# An antibody Fv against a Deinococcus HTH luxR-type domain-containing protein

The target is an HTH luxR-type domain-containing protein from Deinococcus, possibly a single domain of it: MHPLSPSHAGPAVPCTWLTDRLPLLHRVTGRFQTIWALHAAGHPDDSVAAHLQVPSATVTSAVRSLYRALAIDPDDGELARVQAAQLYRALSATRTGRPSDQS

The starting Fv, with VH and VL each numbered sequentially: VH: QVQLQESGPGLVEPSGTLSLTCAVSGGSISGGHFWTWVRQTPGTGLEWIGEITSGGFANYNPSLKSRVTISVDKSKNQFSLKLSSVIAADTAAYYCARFPSREDYFDYWGQGTLVTVSS VL: DIQMTQSPSSLSASVGDRVSITCRASQNIDSNLNWYQQKPGKAPKLLINAASNLQSGVPSRVSGSGSGTDFTLTISSLQSEDFATYYCQQFDPQSITFGQGTKVEIK

This is the structural model for those sequences.
Amino acid sequence: MHPLSPSHAGPAVPCTWLTDRLPLLHRVTGRFQTIWALHAAGHPDDSVAAHLQVPSATVTSAVRSLYRALAIDPDDGELARVQAAQLYRALSATRTGRPSDQS
Amino acid sequence: QVQLQESGPGLVEPSGTLSLTCAVSGGSISGGHFWTWVRQTPGTGLEWIGEITSGGFANYNPSLKSRVTISVDKSKNQFSLKLSSVIAADTAAYYCARFPSREDYFDYWGQGTLVTVSS
Amino acid sequence: DIQMTQSPSSLSASVGDRVSITCRASQNIDSNLNWYQQKPGKAPKLLINAASNLQSGVPSRVSGSGSGTDFTLTISSLQSEDFATYYCQQFDPQSITFGQGTKVEIK
């Protein structure tokens, strides 16, 4: 999937944007990965905080840390969440030893 | 077997720039790792300086961020450290190390190189 | 910014003693904590990753425990090769931090 580029950009190079970020995905583990999954699914920070029984500020800070870790510009608003969702799908596709691959 | 080797000047003048290179052999710098600089003094122990991926994404220790740049040169299979405006407190042993993206620890270290900021 | 407080800074012990070294994180780091051993003139050697996972080739007398903010490295029966400096190390998406180190010396 191509990153959201200006419509008049030159030839697309979608692999570079994603492949450059593949090492970054595996650094996000534990509670950050849980927050990433919920954030990527579109849940607002308050809802994520309620679900995890933590202060909302904890989730907001974790989401900003997530964006920095993934090399996403946090000031891009909804684009940032869309990019986080794209990278979360890439993480899911790259998991080593997935049990469901037994067919 | 992956091996890391630091190189660079062992003596730097105050306010100068500390510049080190880490040569990677037995493996590719493009292999999905965080290429890392760590320093150590008897008084401060181990201190993480920062890291870079082969894609060029760097993270730095906030206390050093204004003075540090880490770069990768894929064609030479090397990564480098520059620390500007050095002071006596920057005298340390400098290590390069590898933090694999799919593992949660440093698996290979260089042997370390002492850099002294002249008095 | 996550700070790691490691204690004690040094300890003296005899062969056969049980020793414990602690690390406390300034905030929850789950189990994202590693333990390294370092002998003079050498790079650190990984002993334990993910708080409790013992690395291949590390004697079973070495163990790690804890999660969240409080972590412990234990050597149940100290041997001569265990006299070294020990470091904890956390990682999170933004940073890596080492504890100050604990020097384990022969008594």
């Amino acid at each position: 999937m191509h990153p959201l580029s200006p419509s008049h950009a030159g030839p697309a190079v979608p692999c570079t944007w994603l492949t450059d970020r593949l090492p970054l995905l595996h650094r996000v583990t534990g509670r950050f990965q849980t927050i990433w999954a919920l954030h990527a699914a579109g849940h607002p920070d308050d809802s994520v905080a309620a679900h995890l029984q933590v202060p909302s500020a904890t989730v907001t800070s974790a989401v900003r840390s997530l964006y920095r870790a993934l090399a996403i510009d946090p000031d891009d608003g909804e684009l940032a969440r869309v990019q986080a969702a794209q990278l979360y799908r890439a993480l899911s596709a790259t998991r080593t030893g997935r049990p469901s691959d037994q067919s | 077997q992956v091996q890391l080797q630091e190189s660079g000047p062992g003596l730097v003048e105050p306010s100068g720039t500390l510049s080190l290179t880490c040569a990677v052999s037995g493996g590719s710098i493009s292999g999905g790792h965080f290429w890392t600089w760590v320093r150590q003094t008897p008084g401060t122990g181990l201190e993480w300086i920062g890291e870079i991926t082969s894609g060029g994404f760097a993270n730095y220790n906030p206390s050093l961020k204004s003075r540090v740049t880490i770069s990768v040169d894929k064609s030479k299979n090397q990564f480098s450290l520059k620390l500007s405006s050095v002071i006596a407190a920057d005298t340390a042993a400098y290590y390069c190390a590898r933090f694999p993206s799919r593992e949660d620890y440093f698996d290979y270290w260089g042997q370390g190189t002492l850099v002294t900021v002249s008095s | 910014d996550i700070q790691m407080t490691q204690s004690p800074s040094s300890l003296s012990a005899s062969v056969g003693d049980r020793v414990s070294i602690t690390c406390r994180a300034s905030q929850n780091i789950d189990s994202n904590l590693n333990w390294y051993q370092q002998k003079p003139g050498k790079a650190p050697k990984l002993l334990i990753n993910a708080a409790s996972n013992l690395q291949s080739g590390v004697p079973s007398r070495v163990s790690g425990s804890g999660s969240g903010t409080d972590f412990t490295l234990t050597i149940s029966s100290l041997q001569s090769e265990d006299f070294a400096t020990y470091y904890c190390q956390q990682f999170d998406p933004q940073s890596i931090t080492f504890g100050q180190g604990t020097k384990v010396e022969i008594k």

Every structure and every effect on binding described here is predicted by computation, not measured.

## The contacts around target R27

Round 1 is VH E51->D + VH R102->V. E51, in CDR-H2, forms a salt bridge with target R27, while R102, in CDR-H3, lies against target H26 and hydrogen-bonds to the backbone of target T94. The pair is predicted to diminish binding sharply. D51 keeps the salt bridge, but V102 only grazes H26 and has no side-chain donor for T94. That loss is a plausible cause, although the shorter acid may also contribute.

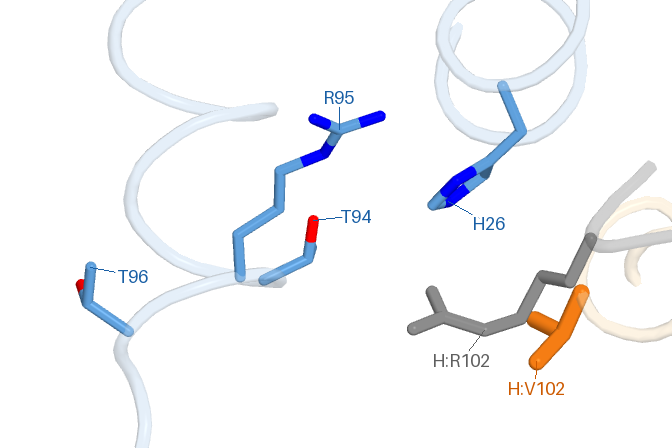
VH R102->V near target H26, T94, R95 and T96, with the old side chain gray, the new one orange and target residues blue. In every panel, a dashed line is a polar contact in that particular model; only those that persist from model to model count as bonds in the text.

Round 2 makes VH F34->L in CDR-H1, where the phenyl ring rests on target P23, L24 and R27. Affinity is expected to fall steeply, and the variant yields no reliable model of the complex. Leucine is also hydrophobic, so the site probably depends on the size and flat shape of the ring.

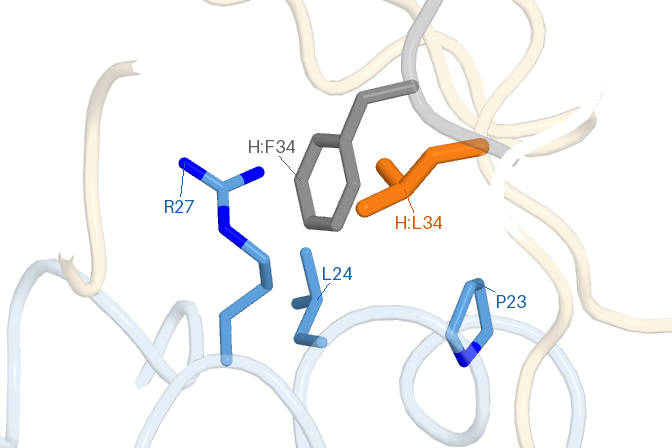
VH F34->L beside target P23, L24 and R27.

Round 3, VL P93->G, removes a CDR-L3 proline that sits against target V28 and F32. The mutation is computed to be unfavorable. The binding pose shifts, and G93 merely brushes target R27. Proline likely supplies both a nonpolar surface and a constrained backbone, neither of which glycine offers.

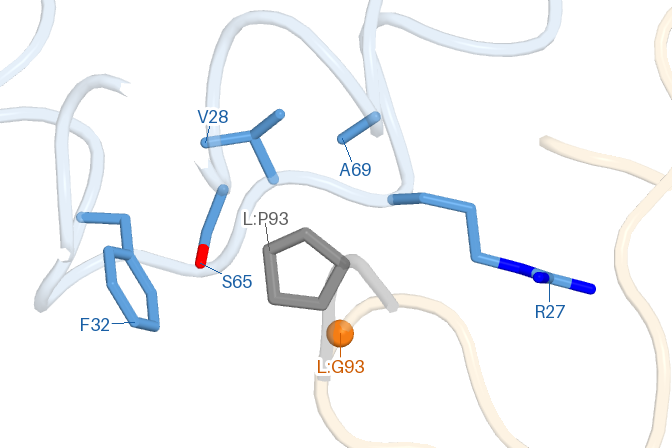
VL P93->G with target R27, V28, F32, S65 and A69.

## CDR-H2 and the target helix at D20 to L24

Round 4 combines VH E51->F + VH F57->G. E51 is the charge partner of target R27, and F57 covers target D20, R21, L24 and A71. Together the mutations are expected to reduce affinity greatly. No pose can be assigned with confidence. A salt bridge and a broad aromatic contact are removed at once, so their shares cannot be separated.

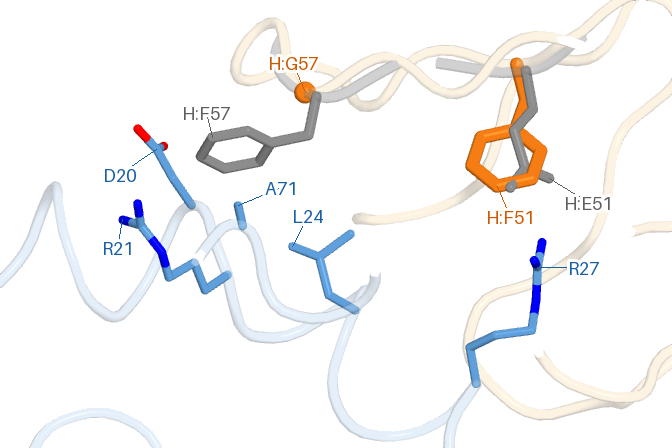
VH E51->F + VH F57->G, overlaid on the parent's pose, with target D20, R21, L24, R27 and A71.

In round 5, VH T53->H replaces a small residue in marginal contact with target D20, P23 and L24. A large loss of binding is predicted. The complex is too uncertain to show new contacts, but an imidazole ring may be too bulky for the space beside this helix.

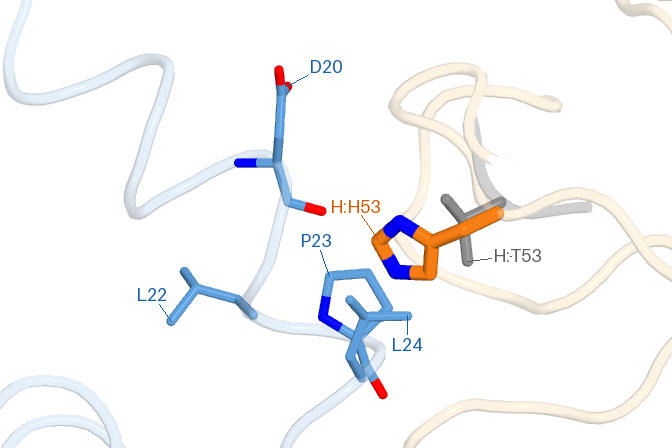
VH T53->H, overlaid on the parent's pose, near target D20, L22, P23 and L24.

## CDR-H3

Round 6 tests VH F99->V, at a ring that only just reaches target R27. This is predicted to diminish binding. V99 retains the faint contact, but the pose moves: VH S101 no longer packs against target P23, and VH R102 loses its hydrogen bond to target T94. F99 may therefore support the shape of CDR-H3, a role its direct contacts do not reveal.

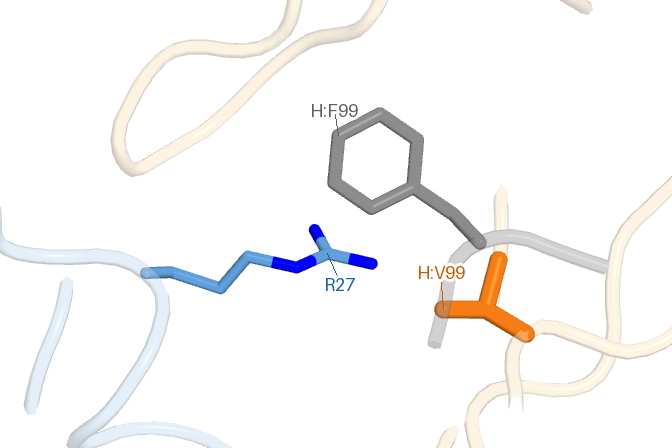
VH F99->V next to target R27.

Round 7 changes VH R102->Q alone, at the residue that contacts target H26 and the T94 backbone. The mutation is expected to reduce affinity. Q102 still packs against H26, but the hydrogen bond is gone. As with valine in round 1, the shorter, uncharged side chain seems unable to stand in for arginine's long reach and guanidinium group.

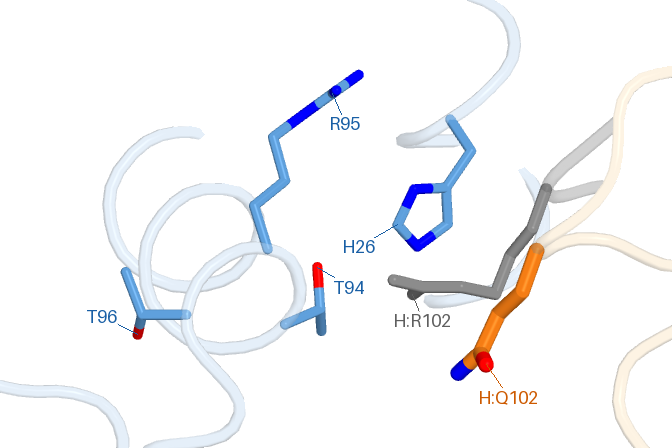
VH R102->Q with target H26, T94, R95 and T96.

## VH F57 and other contacts along the helix

Round 8 pairs VH F57->P + VL F91->L. F57 spans target D20, R21, L24 and A71, whereas F91, in CDR-L3, lightly touches target R27 and T29. The combination is computed to be highly unfavorable, and it gives no dependable pose. Proline removes the aromatic surface and could distort CDR-H2, but the effect of L91 is not isolated.

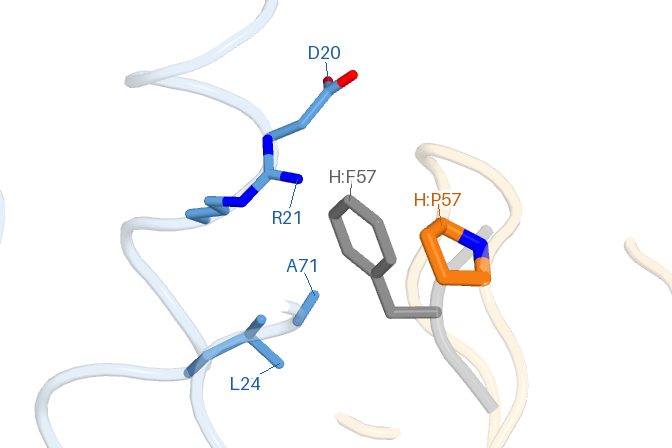
VH F57->P, overlaid on the parent's pose, with target D20, R21, L24 and A71.

Round 9 makes the single mutation VH F57->N over the same target patch of D20, R21, L24 and A71. Binding is predicted to diminish severely, again without a trustworthy pose. Here the loss belongs to position 57 alone. Although the patch includes charged residues, it appears to favor a broad nonpolar face, which asparagine, glycine and proline all lack.

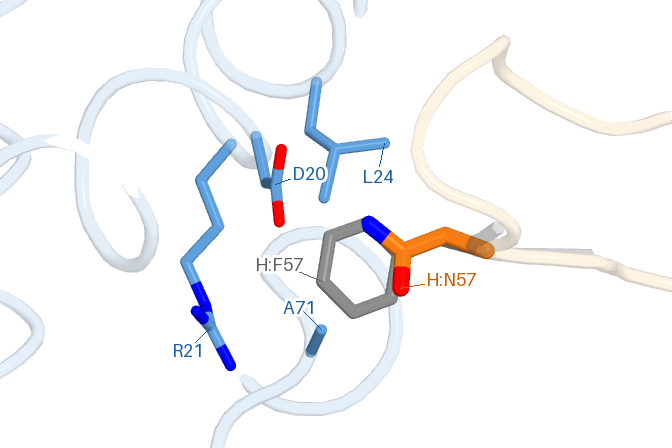
VH F57->N, overlaid on the parent's pose, with target D20, R21, L24 and A71.

Round 10 is VH T53->I + VH S101->A. T53 skims target D20, P23 and L24, and S101 packs against P23. The pair is expected to reduce affinity. A101 stays on P23, while I53 makes only glancing contacts with target D20, R21, L24 and A71. VH F57 loses its packing on L24, and VH R102 its bond to target T94. A larger residue at 53 may crowd F57, consistent with round 5, though the missing serine hydroxyl could matter too.

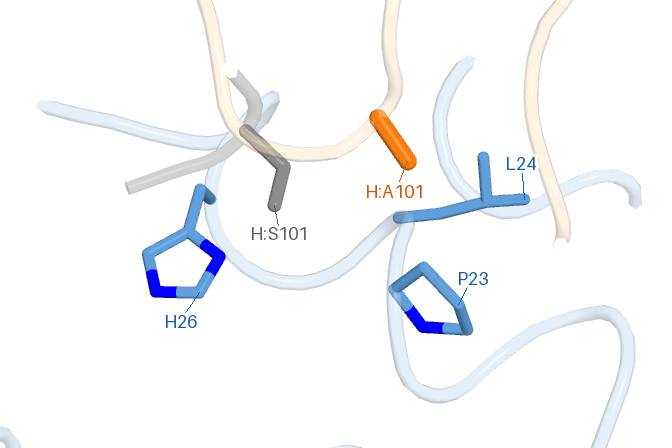
VH S101->A beside target P23, L24 and H26.

## The VL loops and their VH partners

Round 11 introduces VH G55->A + VL Q94->L. G55, in CDR-H2, hardly meets target D20, and Q94, in CDR-L3, rests on target S65. The pair is predicted to boost binding and becomes the new parent. A55 now packs against D20, and L94 extends across target S65, R68 and A69. Both add nonpolar contact, with leucine probably suiting A69 and the aliphatic part of R68, but neither can take sole credit. The gain comes despite VH K65 now lying close to the like-charged target R68.

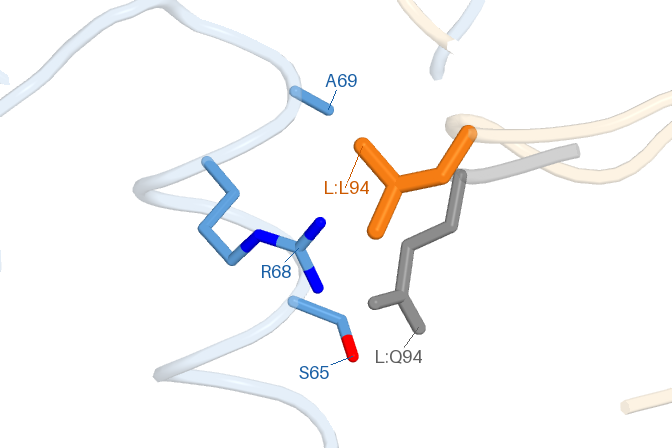
VL Q94->L with target S65, R68 and A69.

On this parent, round 12 makes VH E51->F + VL N32->D. E51 pairs with target R27, and N32, in CDR-L1, hydrogen-bonds to target T29. The result is computed to be strongly unfavorable, with no credible pose. As in round 4, phenylalanine cannot balance the arginine's charge. Aspartate also gives up the amide donor of N32, but neither mutation is tested alone.

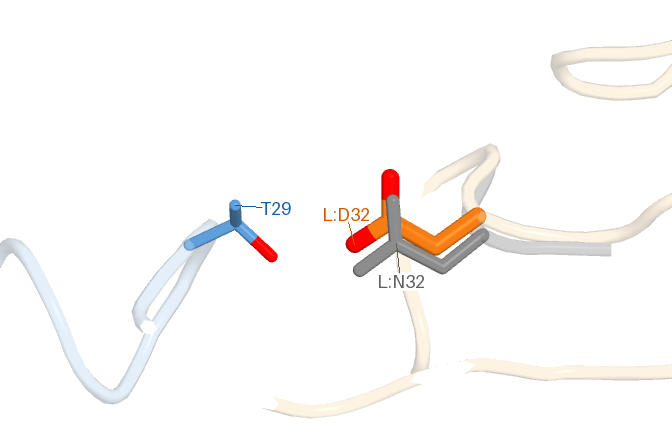
VL N32->D, overlaid on the parent's pose, beside target T29.

Round 13, VL S95->H, alters a CDR-L3 serine at the fringe of target R27. Predicted binding is essentially unchanged, and the parent is kept. H95 grazes target R68, while VL D92 loses a backbone hydrogen bond to R27 and VL P93 loses its packing on target V28. The contacts do not explain why these losses cost so little.

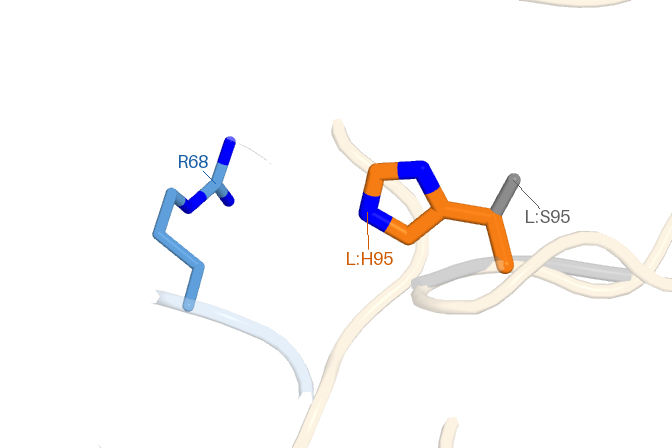
VL S95->H near target R68.

## CDR-H1 and CDR-L3

Round 14 makes VH G32->L, where the CDR-H1 glycine scarcely reaches target P23. The mutation is expected to enhance affinity and is carried into the parent. L32 packs against P23, and the backbone of VL S95 gains a hydrogen bond to target R27. Leucine probably covers exposed nonpolar surface on the proline ring, and may help settle the Fv as a whole.

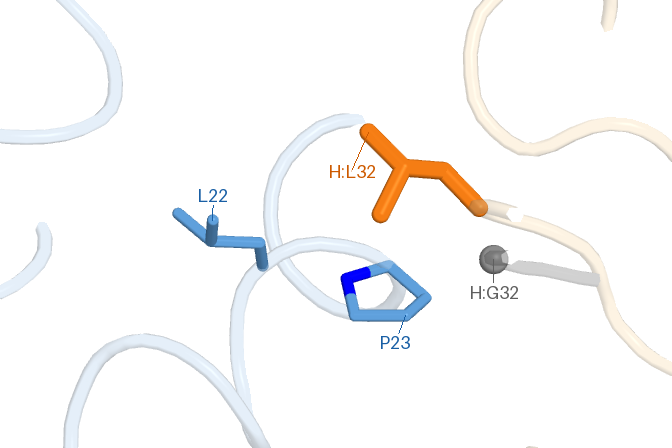
VH G32->L with target L22 and P23.

Round 15 trims the next residue with VH H33->A; the histidine has only a slight contact with target P23. The change is computed to be about neutral and is not adopted. A33 keeps the same slight contact, suggesting that the imidazole contributes little to recognition.

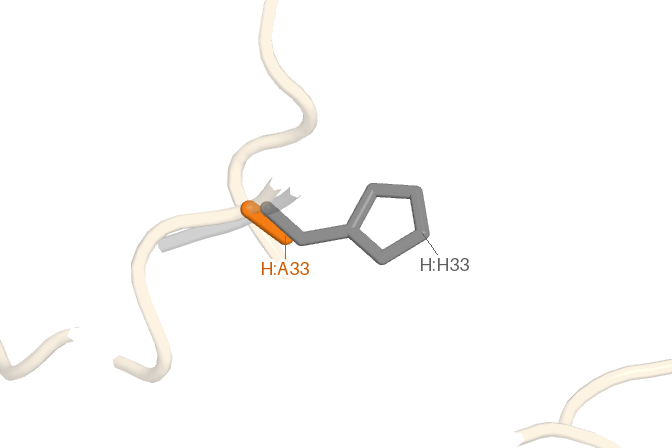
VH H33->A, with no target residue close enough to be drawn.

Round 16 applies VL P93->G to the current parent, in which the proline packs against target F32. It is predicted to diminish binding greatly. G93 only brushes target R27, and hydrogen bonds disappear between VL N28 and target R31, VL D30 and the R31 backbone, and VH R102 and the target T94 backbone. Together with round 3, this suggests that the proline helps position the Fv well beyond its own contact.

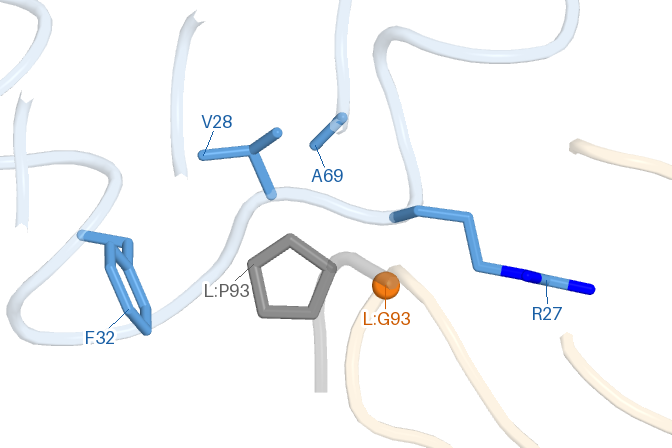
VL P93->G with target R27, V28, F32 and A69.

Round 17 revisits VH F34->L, with the ring now lying on target L24 and R27. A large reduction in affinity is expected, so the parent stands. L34 packs only against R27, and its VH neighbors rearrange. T53 takes over from F57 on L24, S101 trades packing on target P23 for a backbone hydrogen bond to target H26, and R102 moves its packing from H26 to target T94. These replacements apparently cannot make up for the ring, in agreement with round 2.

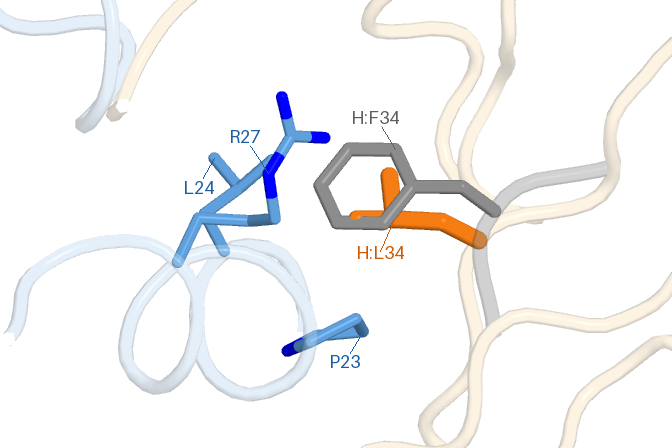
VH F34->L beside target P23, L24 and R27.

## The complete interface

The best design is the parent from round 14, carrying VH G32->L + VH G55->A + VL Q94->L. It is predicted to bind much more strongly than the starting Fv, and its interface is modelled with confidence.

Its sequence is: VH: QVQLQESGPGLVEPSGTLSLTCAVSGGSISGLHFWTWVRQTPGTGLEWIGEITSAGFANYNPSLKSRVTISVDKSKNQFSLKLSSVIAADTAAYYCARFPSREDYFDYWGQGTLVTVSS VL: DIQMTQSPSSLSASVGDRVSITCRASQNIDSNLNWYQQKPGKAPKLLINAASNLQSGVPSRVSGSGSGTDFTLTISSLQSEDFATYYCQQFDPLSITFGQGTKVEIK

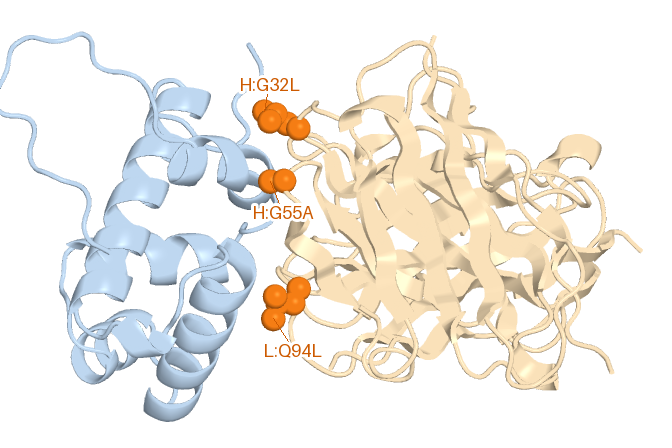
The final complex, with the target pale blue, the binder pale orange and the side chains that differ from the start as orange spheres.

The predictions favor aromatic side chains against the target helix from D20 to R27: VH F34 on L24 and R27, and VH F57 on D20, R21, L24 and A71. Target R27 is the hub. It forms a salt bridge with VH E51, packs against VH F99 and VL I96, and hydrogen-bonds to the backbone of VL D92 and S95. An acid at VH 51 is the sensible choice, although that position is only ever changed alongside another.

On the flanks, the models favor arginine at VH 102, reaching target H26 and the T94 backbone, and proline at VL 93, against target F32. CDR-L1 adds polar contacts, with N28 and D30 engaging target R31 and N32 engaging target T29; none of these is tested singly.

The predicted gains come from adding nonpolar side chains where contact is sparse: leucine at VH 32 over target P23 and, as a pair, alanine at VH 55 by target D20 with leucine at VL 94 across target S65, R68 and A69. VH 33 and VL 95 tolerate the substitutions tried. The predictions argue against shrinking the aromatics at VH 34, 57 and 99, shortening VH R102, putting glycine at VL 93, or adding bulk at VH 53.